# Designing a minibinder against CheW

The target is the chemotaxis protein CheW from Oscillospiraceae, an adaptor that links chemoreceptors to the kinase CheA.

Target sequence: MSNYTKEENKDFVSAGGEVLLFTIDNVVYGIEIKYINEIIGIEQITVVPRVPDYIKGIINLRGKTVPIISVRRRFGQEEIPYDERTCIIVLEFENGEQAGIIVDRVREVTQAKPGEICSTPVNKNVNTNHYIKNIIENSEGIKLLLNCEKLVMEQ

The site centres on the target strand from Asn37 to Gly41, with helical Ile33 and Lys34, a second strand from Val106 to Val109, and several glutamates nearby. The binder, a 79-residue miniprotein, meets it mainly with its third strand and second helix.

Starting design: DVRVTSTETIEELPDGRVRLTADLHYSFPSDDDGDTPYPRSVRSFSLTFRRRFADFYLKIFEKLVKYHERRAKRLLEAQ

The predicted pose of the binder on its target:
Amino acid sequence: MSNYTKEENKDFVSAGGEVLLFTIDNVVYGIEIKYINEIIGIEQITVVPRVPDYIKGIINLRGKTVPIISVRRRFGQEEIPYDERTCIIVLEFENGEQAGIIVDRVREVTQAKPGEICSTPVNKNVNTNHYIKNIIENSEGIKLLLNCEKLVMEQ
Amino acid sequence: DVRVTSTETIEELPDGRVRLTADLHYSFPSDDDGDTPYPRSVRSFSLTFRRRFADFYLKIFEKLVKYHERRAKRLLEAQ
Repeated sequence: MSNYTKEENKDFVSAGGEVLLFTIDNVVYGIEIKYINEIIGIEQITVVPRVPDYIKGIINLRGKTVPIISVRRRFGQEEIPYDERTCIIVLEFENGEQAGIIVDRVREVTQAKPGEICSTPVNKNVNTNHYIKNIIENSEGIKLLLNCEKLVMEQ
Repeated sequence: DVRVTSTETIEELPDGRVRLTADLHYSFPSDDDGDTPYPRSVRSFSLTFRRRFADFYLKIFEKLVKYHERRAKRLLEAQ
């Protein structure tokens, strides 16, 4: 625990926390639920010209313009056709900014326990490893916790 | 102790989807007034889904609400 911080949120590795699990190409990823503002099915996305290809465009969400990012494209993977199980997870950051991420399937919310969480090992897939904050491993398998800020905000 | 409560609403959209919304609020016991107009909102979030997936999304919604209630209470009491 950093000395007497006002916020009792401890480091994720030491304290654990709740994570929304989802898949991209059958690989299980997670994000901490503190970022989650909304989860919706795929909607029509308004294309915006002259942006990186991982930015699919924008949606209007109750009067707010929200940029939409394809996680597959952010990872350098090919898109797949969207279906009724494809989701947009709308994230909200501490500065109030929002972004939606497109994922193949939302799975569940689970509790990551301190003993299950470790640092990201060296990974041959540089693009994927760049966005991984931690690895969660237990009897149910491996889940790759994403760094939401890197996923959304880095160029 | 800080009291954190949520107002949860259910809305059916014209296209048949359902939206669950949670608005989290806080009050202090000395205020003794949960309807104070002061902006004591901590967080608002929602899930929008097709009705057939309601059981699935209700579980996620419940966990989101409980997490944010606990976090808000912890943060406010640390002040």

All structures here are generated by a model, and the effects on binding are predicted from those interfaces rather than measured. Each candidate carries edits to the current lead, initially the starting design, and is compared with it.

## 1. Position 64

Changing leucine 64 to methionine increases predicted affinity. On the binder's second helix, Leu64 rests against the target's Ile33, while Met64 reaches both Ile33 and Ile36. The longer, flexible side chain probably fits this hydrophobic patch more fully. This candidate becomes the current lead.

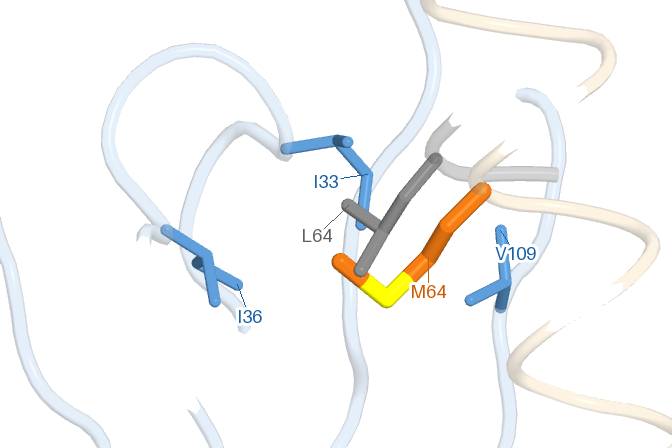
Leucine 64 to methionine near Ile33, Ile36 and Val109, with the old side chain gray, the new one orange and target residues blue. Here and below, any dashes link polar atoms that lie close in one sampled model; some don't hold up in repeat predictions, and the text doesn't count them.

## 2. Position 67

With tyrosine 67 changed to lysine, the design ranks far lower. The helical tyrosine lies against the target's Glu18, Ile33 and Lys34, whereas the variant cannot be placed reliably. Losing a broad ring and adding positive charge near Lys34 could both contribute. The current lead stays.

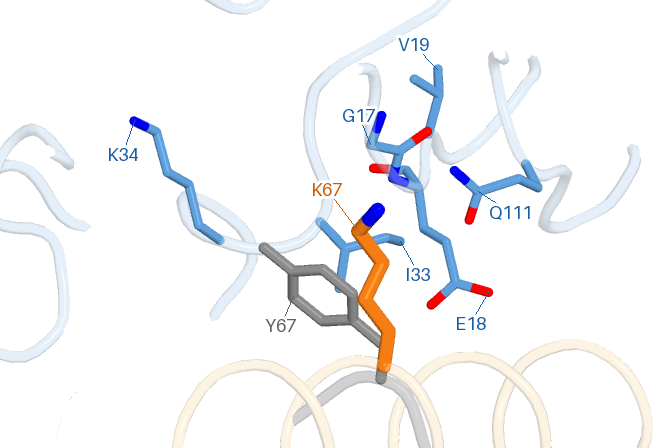
Tyrosine 67 to lysine, laid onto the earlier pose near target Glu18, Ile33 and Lys34.

## 3. Positions 47, 63 and 75

Leucine 47 to isoleucine, lysine 63 to glutamine and leucine 75 to arginine together come out behind in the prediction. The binder's Ile47 still touches target Ile39, and Gln63 keeps the hydrogen bond to the backbone of target Val109. Arg75 gives up leucine's contacts with target Tyr4 and Glu8. That is the visible loss, but no edit is isolated, and none is kept.

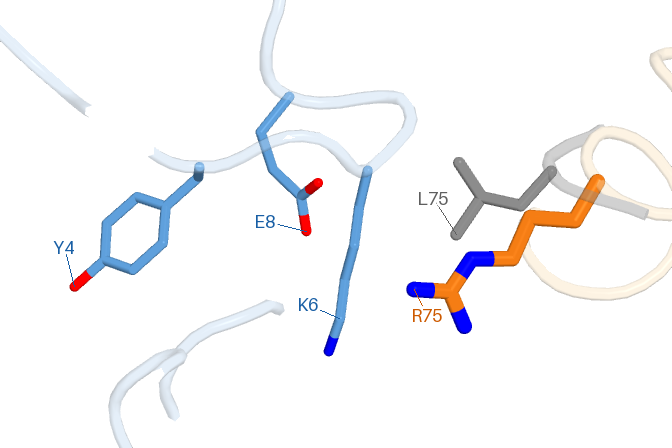
Leucine 75 to arginine near target Tyr4, Lys6 and Glu8.

## 4. Position 43

Changing arginine 43 to leucine leaves the rank about the same. This strand residue still touches target Tyr4 but loses its hydrogen bonds to the backbone of Lys34 and Ile36. A new backbone hydrogen bond from binder Ser44 to target Asn37 may compensate. The current lead keeps arginine.

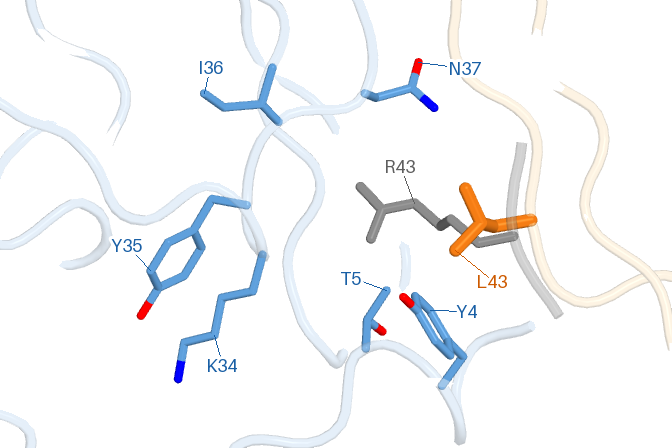
Arginine 43 to leucine near target Tyr4, Lys34, Ile36 and Asn37.

## 5. Positions 43, 60 and 63

Combining arginine 43 to histidine, isoleucine 60 to leucine and lysine 63 to tyrosine makes the design much less likely to bind, by the model. No dependable pose emerges. In the current lead, Arg43 and Lys63 hydrogen-bond to the target's backbone, and Ile60 grazes the strand ending at target Val109. Shortening the arginine or crowding that strand could be responsible, and the set is dropped.

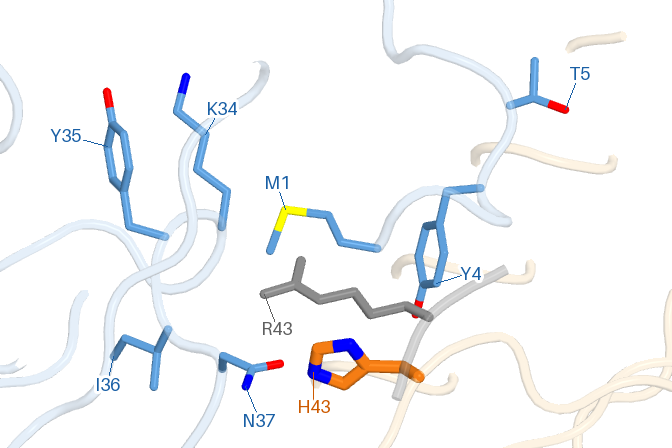
Arginine 43 to histidine near target Tyr4, Lys34 and Ile36.

## 6. Position 70

Predicted affinity decreases when arginine 70 changes to glutamine. From the binder's helix, Arg70 forms a salt bridge with target Glu18, while the shorter, neutral glutamine finds no lasting partner. The charge pair appears useful, and arginine stays.

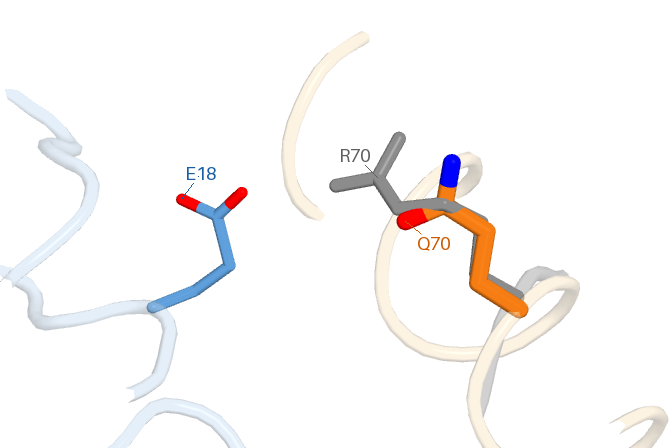
Arginine 70 to glutamine beside target Glu18.

## 7. Positions 19, 67 and 75

The candidate with arginine 19 to aspartate, tyrosine 67 to asparagine and leucine 75 to tyrosine ranks far lower. Its placement is uncertain. Aspartate could relieve the repulsion between binder Arg19, on the second strand, and target Arg62, but Asn67 lacks the ring that covers target Ile33, and Tyr75 adds bulk where leucine meets target Tyr4 and Glu8. The ring loss is a plausible, unisolated cause. Nothing carries forward.

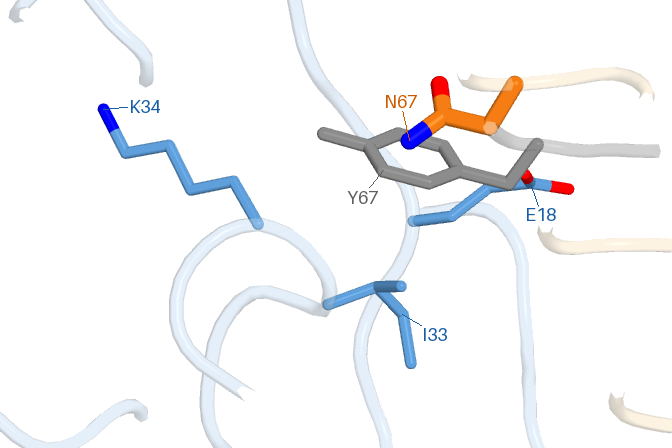
Tyrosine 67 to asparagine, laid onto the earlier pose near target Glu18, Ile33 and Lys34.

## 8. Positions 43, 45 and 60

Arginine 43 to tyrosine, phenylalanine 45 to threonine and isoleucine 60 to arginine sharply decrease predicted affinity. The model finds no convincing arrangement. The edits remove Arg43's hydrogen-bonding group and the ring resting on target Asn37, and put a long, charged side chain near target Leu20 and Val109. Their effects cannot be separated, and all are discarded.

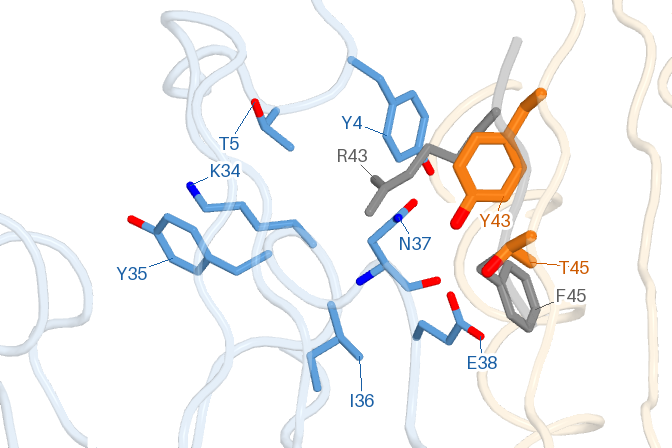
Arginine 43 to tyrosine and phenylalanine 45 to threonine, laid onto the earlier pose near target Ile36 and Asn37.

## 9. Position 45

Changing phenylalanine 45 to isoleucine puts the design far ahead in the prediction. Phe45 leans on target Asn37, yet Ile45 only brushes Ile36 and Asn37, so direct contact does not explain the gain. Elsewhere, binder His68 now touches target Lys34 and hydrogen-bonds to the Ile33 backbone, and binder Arg43 switches its hydrogen bond from target Ile36 to Asn37. A smaller, beta-branched residue suits a strand and may let the helix settle closer. This is the new current lead.

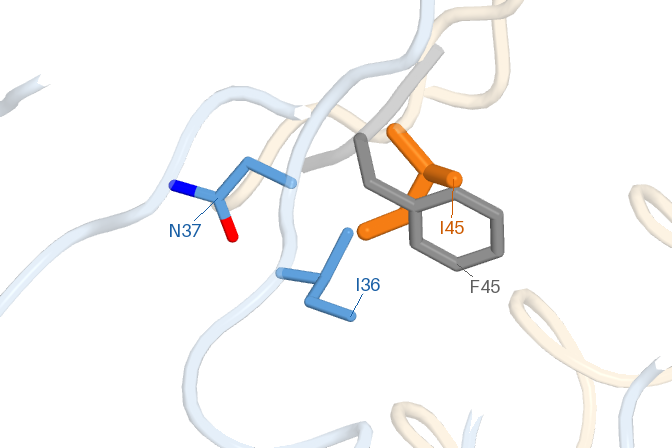
Phenylalanine 45 to isoleucine beside target Ile36 and Asn37.

## 10. Positions 49, 52 and 75

With phenylalanine 49 to valine, arginine 52 to lysine and leucine 75 to arginine, the design is more likely to bind, by the model. Binder position 49 has no persistent target contact either way. Lys52 preserves the salt bridge with target Glu84 and also lies against it. Arg75 replaces a glancing contact with target Glu8 by a salt bridge with Glu94, which it lacks in candidate 3. Charge pairing may help, though the credit belongs to the set. All three edits enter the current lead.

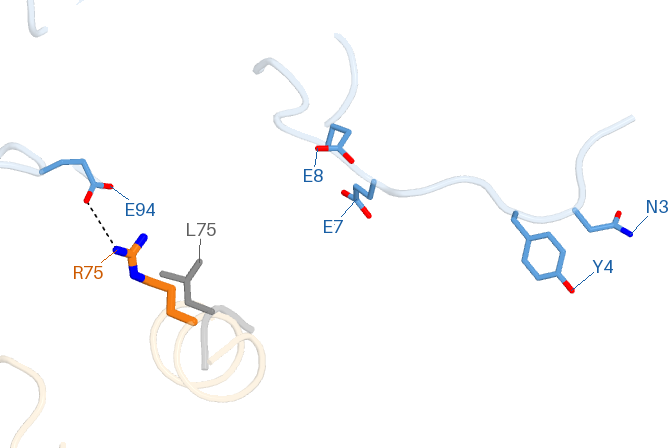
Leucine 75 to arginine near target Glu8 and Glu94.

## 11. Position 67

Predicted affinity is essentially unchanged by tyrosine 67 to histidine. His67 still touches target Glu18 and Ile33, losing contact with Lys34 but adding a hydrogen bond to Glu18. Another flat ring seems able to do tyrosine's job. The current lead retains tyrosine.

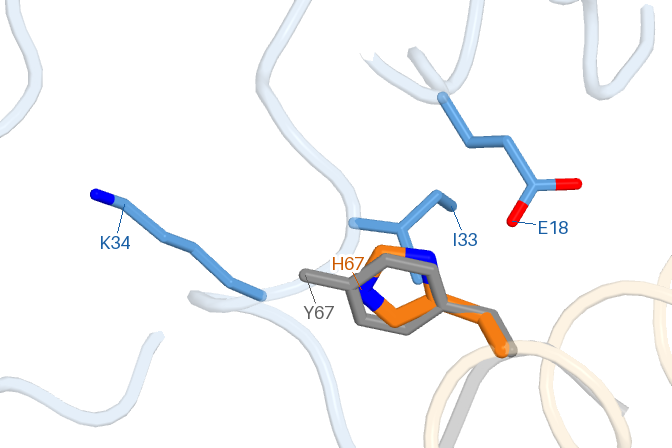
Tyrosine 67 to histidine near target Glu18, Ile33 and Lys34.

## 12. Position 46

Serine 46 to alanine comes out level in the prediction. Both residues pair through their backbone with target Asn37 and Ile39 and sit against Glu38. These strand-to-strand bonds need no hydroxyl, which probably explains the tolerance. Serine remains.

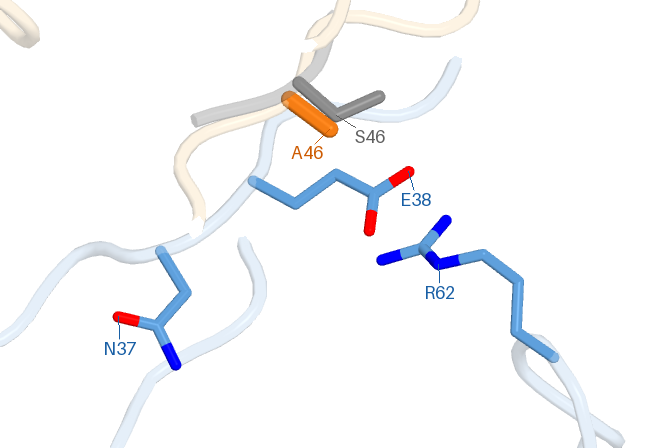
Serine 46 to alanine near target Asn37, Glu38 and Arg62.

## 13. Positions 43, 53 and 71

Arginine 43 to phenylalanine, phenylalanine 53 to asparagine and arginine 71 to glutamine together rank much lower. The pose shifts, and Phe43 spreads along target Ile36 to Ile39 instead of hydrogen-bonding to Asn37. Asn53 loses most of the ring's contact with target Glu84 and Arg85, while Gln71 loses the contact with target Lys34 and the salt bridge with Glu94. The new packing apparently cannot offset these losses, and the current lead stands.

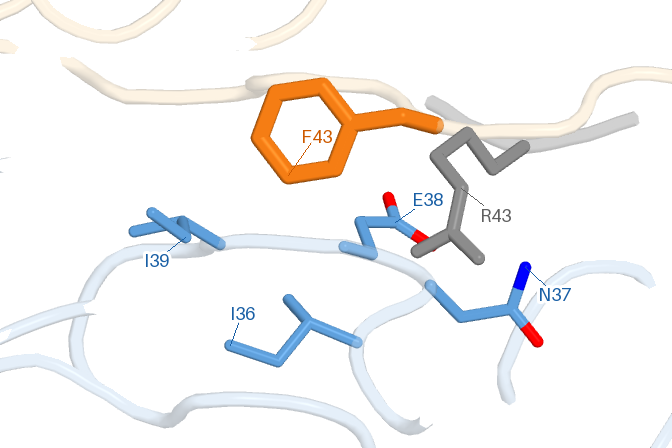
Arginine 43 to phenylalanine near target Ile36 to Ile39, with the old binder laid onto the new pose.

## 14. Positions 46, 47 and 57

Predicted affinity decreases with serine 46 to valine, leucine 47 to methionine and tyrosine 57 to aspartate. Val46 maintains the strand pairing and Met47 still meets target Ile39, but helical Asp57 loses tyrosine's contact with target Val106. The binder's Arg17 also loses its salt bridge with target Glu43. This candidate alone cannot identify the costly edit, and it is set aside.

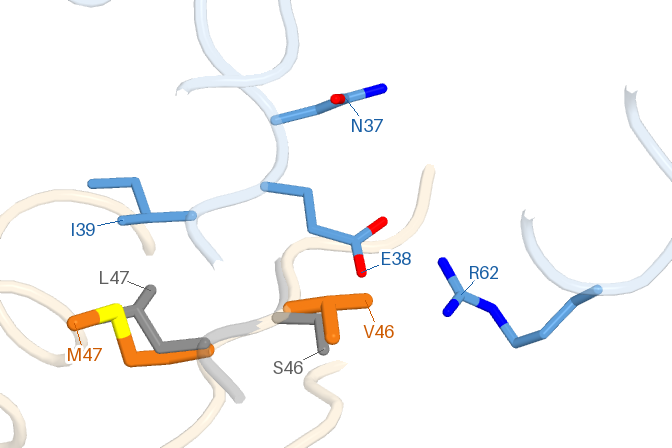
Serine 46 to valine and leucine 47 to methionine near target Asn37, Glu38 and Ile39.

## 15. Position 67

Changing tyrosine 67 to arginine leaves the design far behind in the prediction. As with lysine, the model gives no trustworthy pose. Although target Glu18 offers an opposite charge, the surface formed with Ile33 and Lys34 seems to prefer a ring to a long, positive side chain. Tyrosine stays.

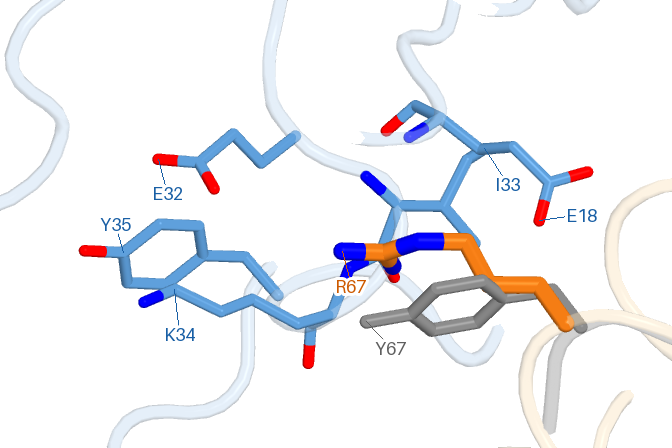
Tyrosine 67 to arginine, laid onto the earlier pose near target Glu18, Ile33 and Lys34.

## 16. Position 57

On its own, tyrosine 57 to aspartate ranks lower. Asp57 gains a salt bridge with target Arg85 but no longer covers Val106, and binder Phe56 loses contact with target Arg107. Nonpolar packing appears more valuable here than the charge pair. The edit is not kept, and it could account for candidate 14's decline.

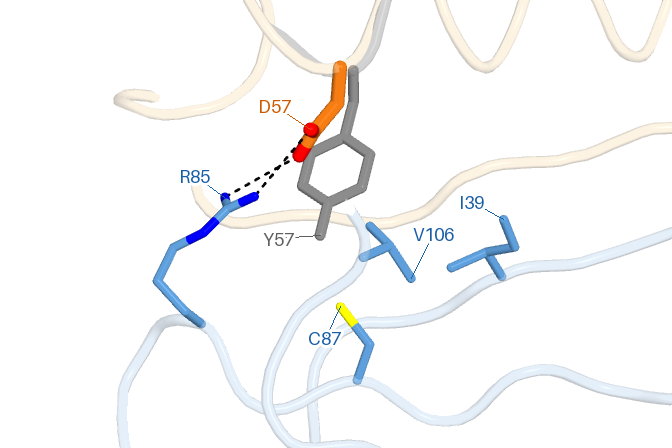
Tyrosine 57 to aspartate near target Arg85 and Val106.

## 17. Position 46

Serine 46 to glutamate makes binding far less likely, by the model. Glu46 brings negative charge close to target Glu38, and its backbone pairs with Ile39 and Gly41 instead of Asn37 and Ile39. The strand has slipped by two residues, displacing binder Thr48 from target Ile39. Repulsion and added bulk are likely causes. The current lead is unchanged.

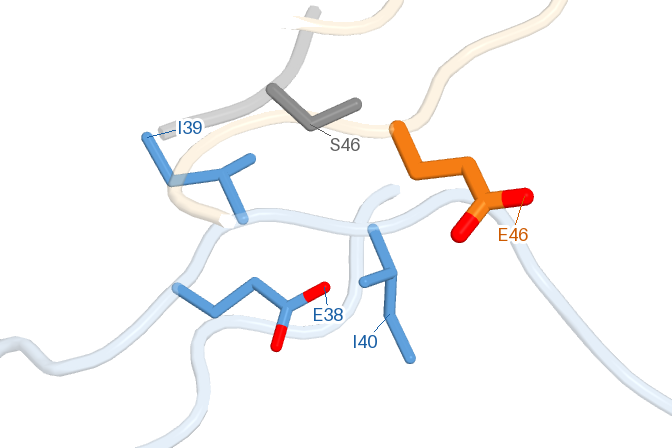
Serine 46 to glutamate near target Glu38, Ile39 and Ile40, with the old binder laid onto the new pose.

## 18. Positions 52, 56 and 70

Lysine 52 to arginine, phenylalanine 56 to leucine and arginine 70 to lysine greatly decrease predicted affinity. Arg52 keeps the salt bridge with target Glu84 but not the packing. Leu56 only skims target Val106 and Arg107, whereas phenylalanine rests on Arg107, and Lys70 fails to hold target Glu18. These conservative swaps may add up through lost reach and surface. None is adopted.

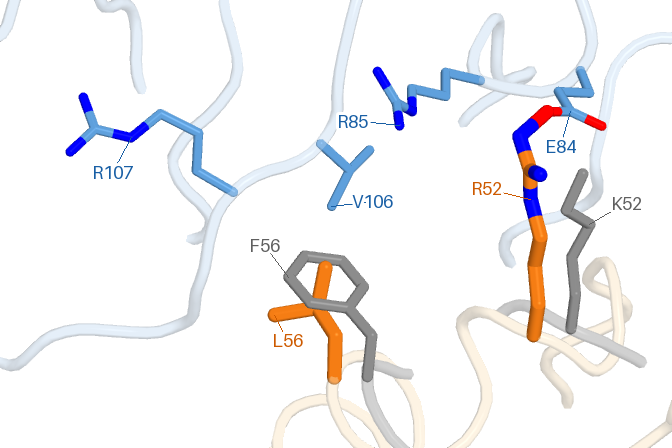
Lysine 52 to arginine and phenylalanine 56 to leucine near target Glu84, Arg85, Val106 and Arg107.

## 19. Positions 46, 57 and 67

The candidate carrying serine 46 to glutamate, tyrosine 57 to glutamate and tyrosine 67 to tryptophan comes out far behind in the prediction. Its pose is unresolved. Glu46 is already costly alone, and Glu57 removes the ring that covers target Val106, so little can be concluded about tryptophan beside target Ile33. The current lead stays.

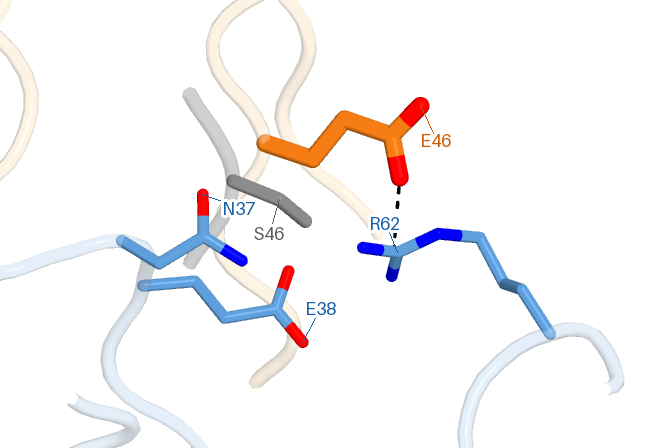
Serine 46 to glutamate near target Asn37, Glu38 and Arg62.

## The final design

Candidate 10 is the best overall, ranking far higher than the start with a confidently modelled interface. It carries phenylalanine 45 to isoleucine, phenylalanine 49 to valine, arginine 52 to lysine, leucine 64 to methionine and leucine 75 to arginine.

Final sequence: DVRVTSTETIEELPDGRVRLTADLHYSFPSDDDGDTPYPRSVRSISLTVRRKFADFYLKIFEKMVKYHERRAKRRLEAQ

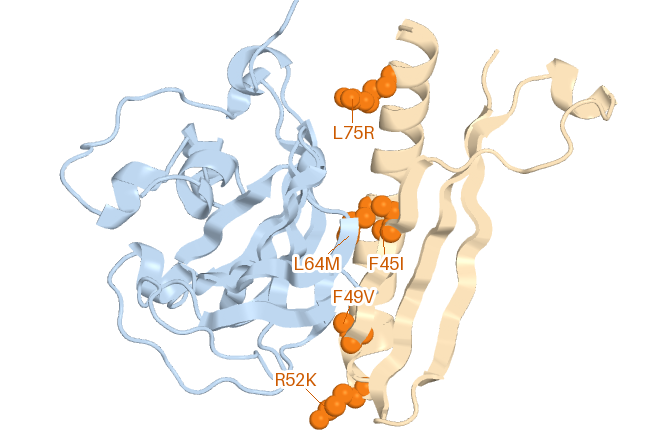
The final complex, with the target pale blue, the binder pale orange and side chains that differ from the start as orange spheres.

## What this target wants

The predictions favor a binder strand that pairs with target Asn37, Ile39 and Gly41 through binder positions 46 and 48. Position 46 suits small, neutral serine or alanine, and position 45 does much better with isoleucine than phenylalanine.

On the helix, they favor methionine at 64 by target Ile36, tyrosine or histidine at 67 over Ile33, and tyrosine at 57 on Val106. Arginine at 70 pairs usefully with target Glu18. The best design also has phenylalanines at 53 and 56, and positive residues at 17, 52, 71 and 75 facing target Glu43, Glu84 and Glu94, though their individual contributions are untested.

The edits to avoid, by the model, are glutamate at 46, aspartate at 57, lysine or arginine at 67, and glutamine at 70.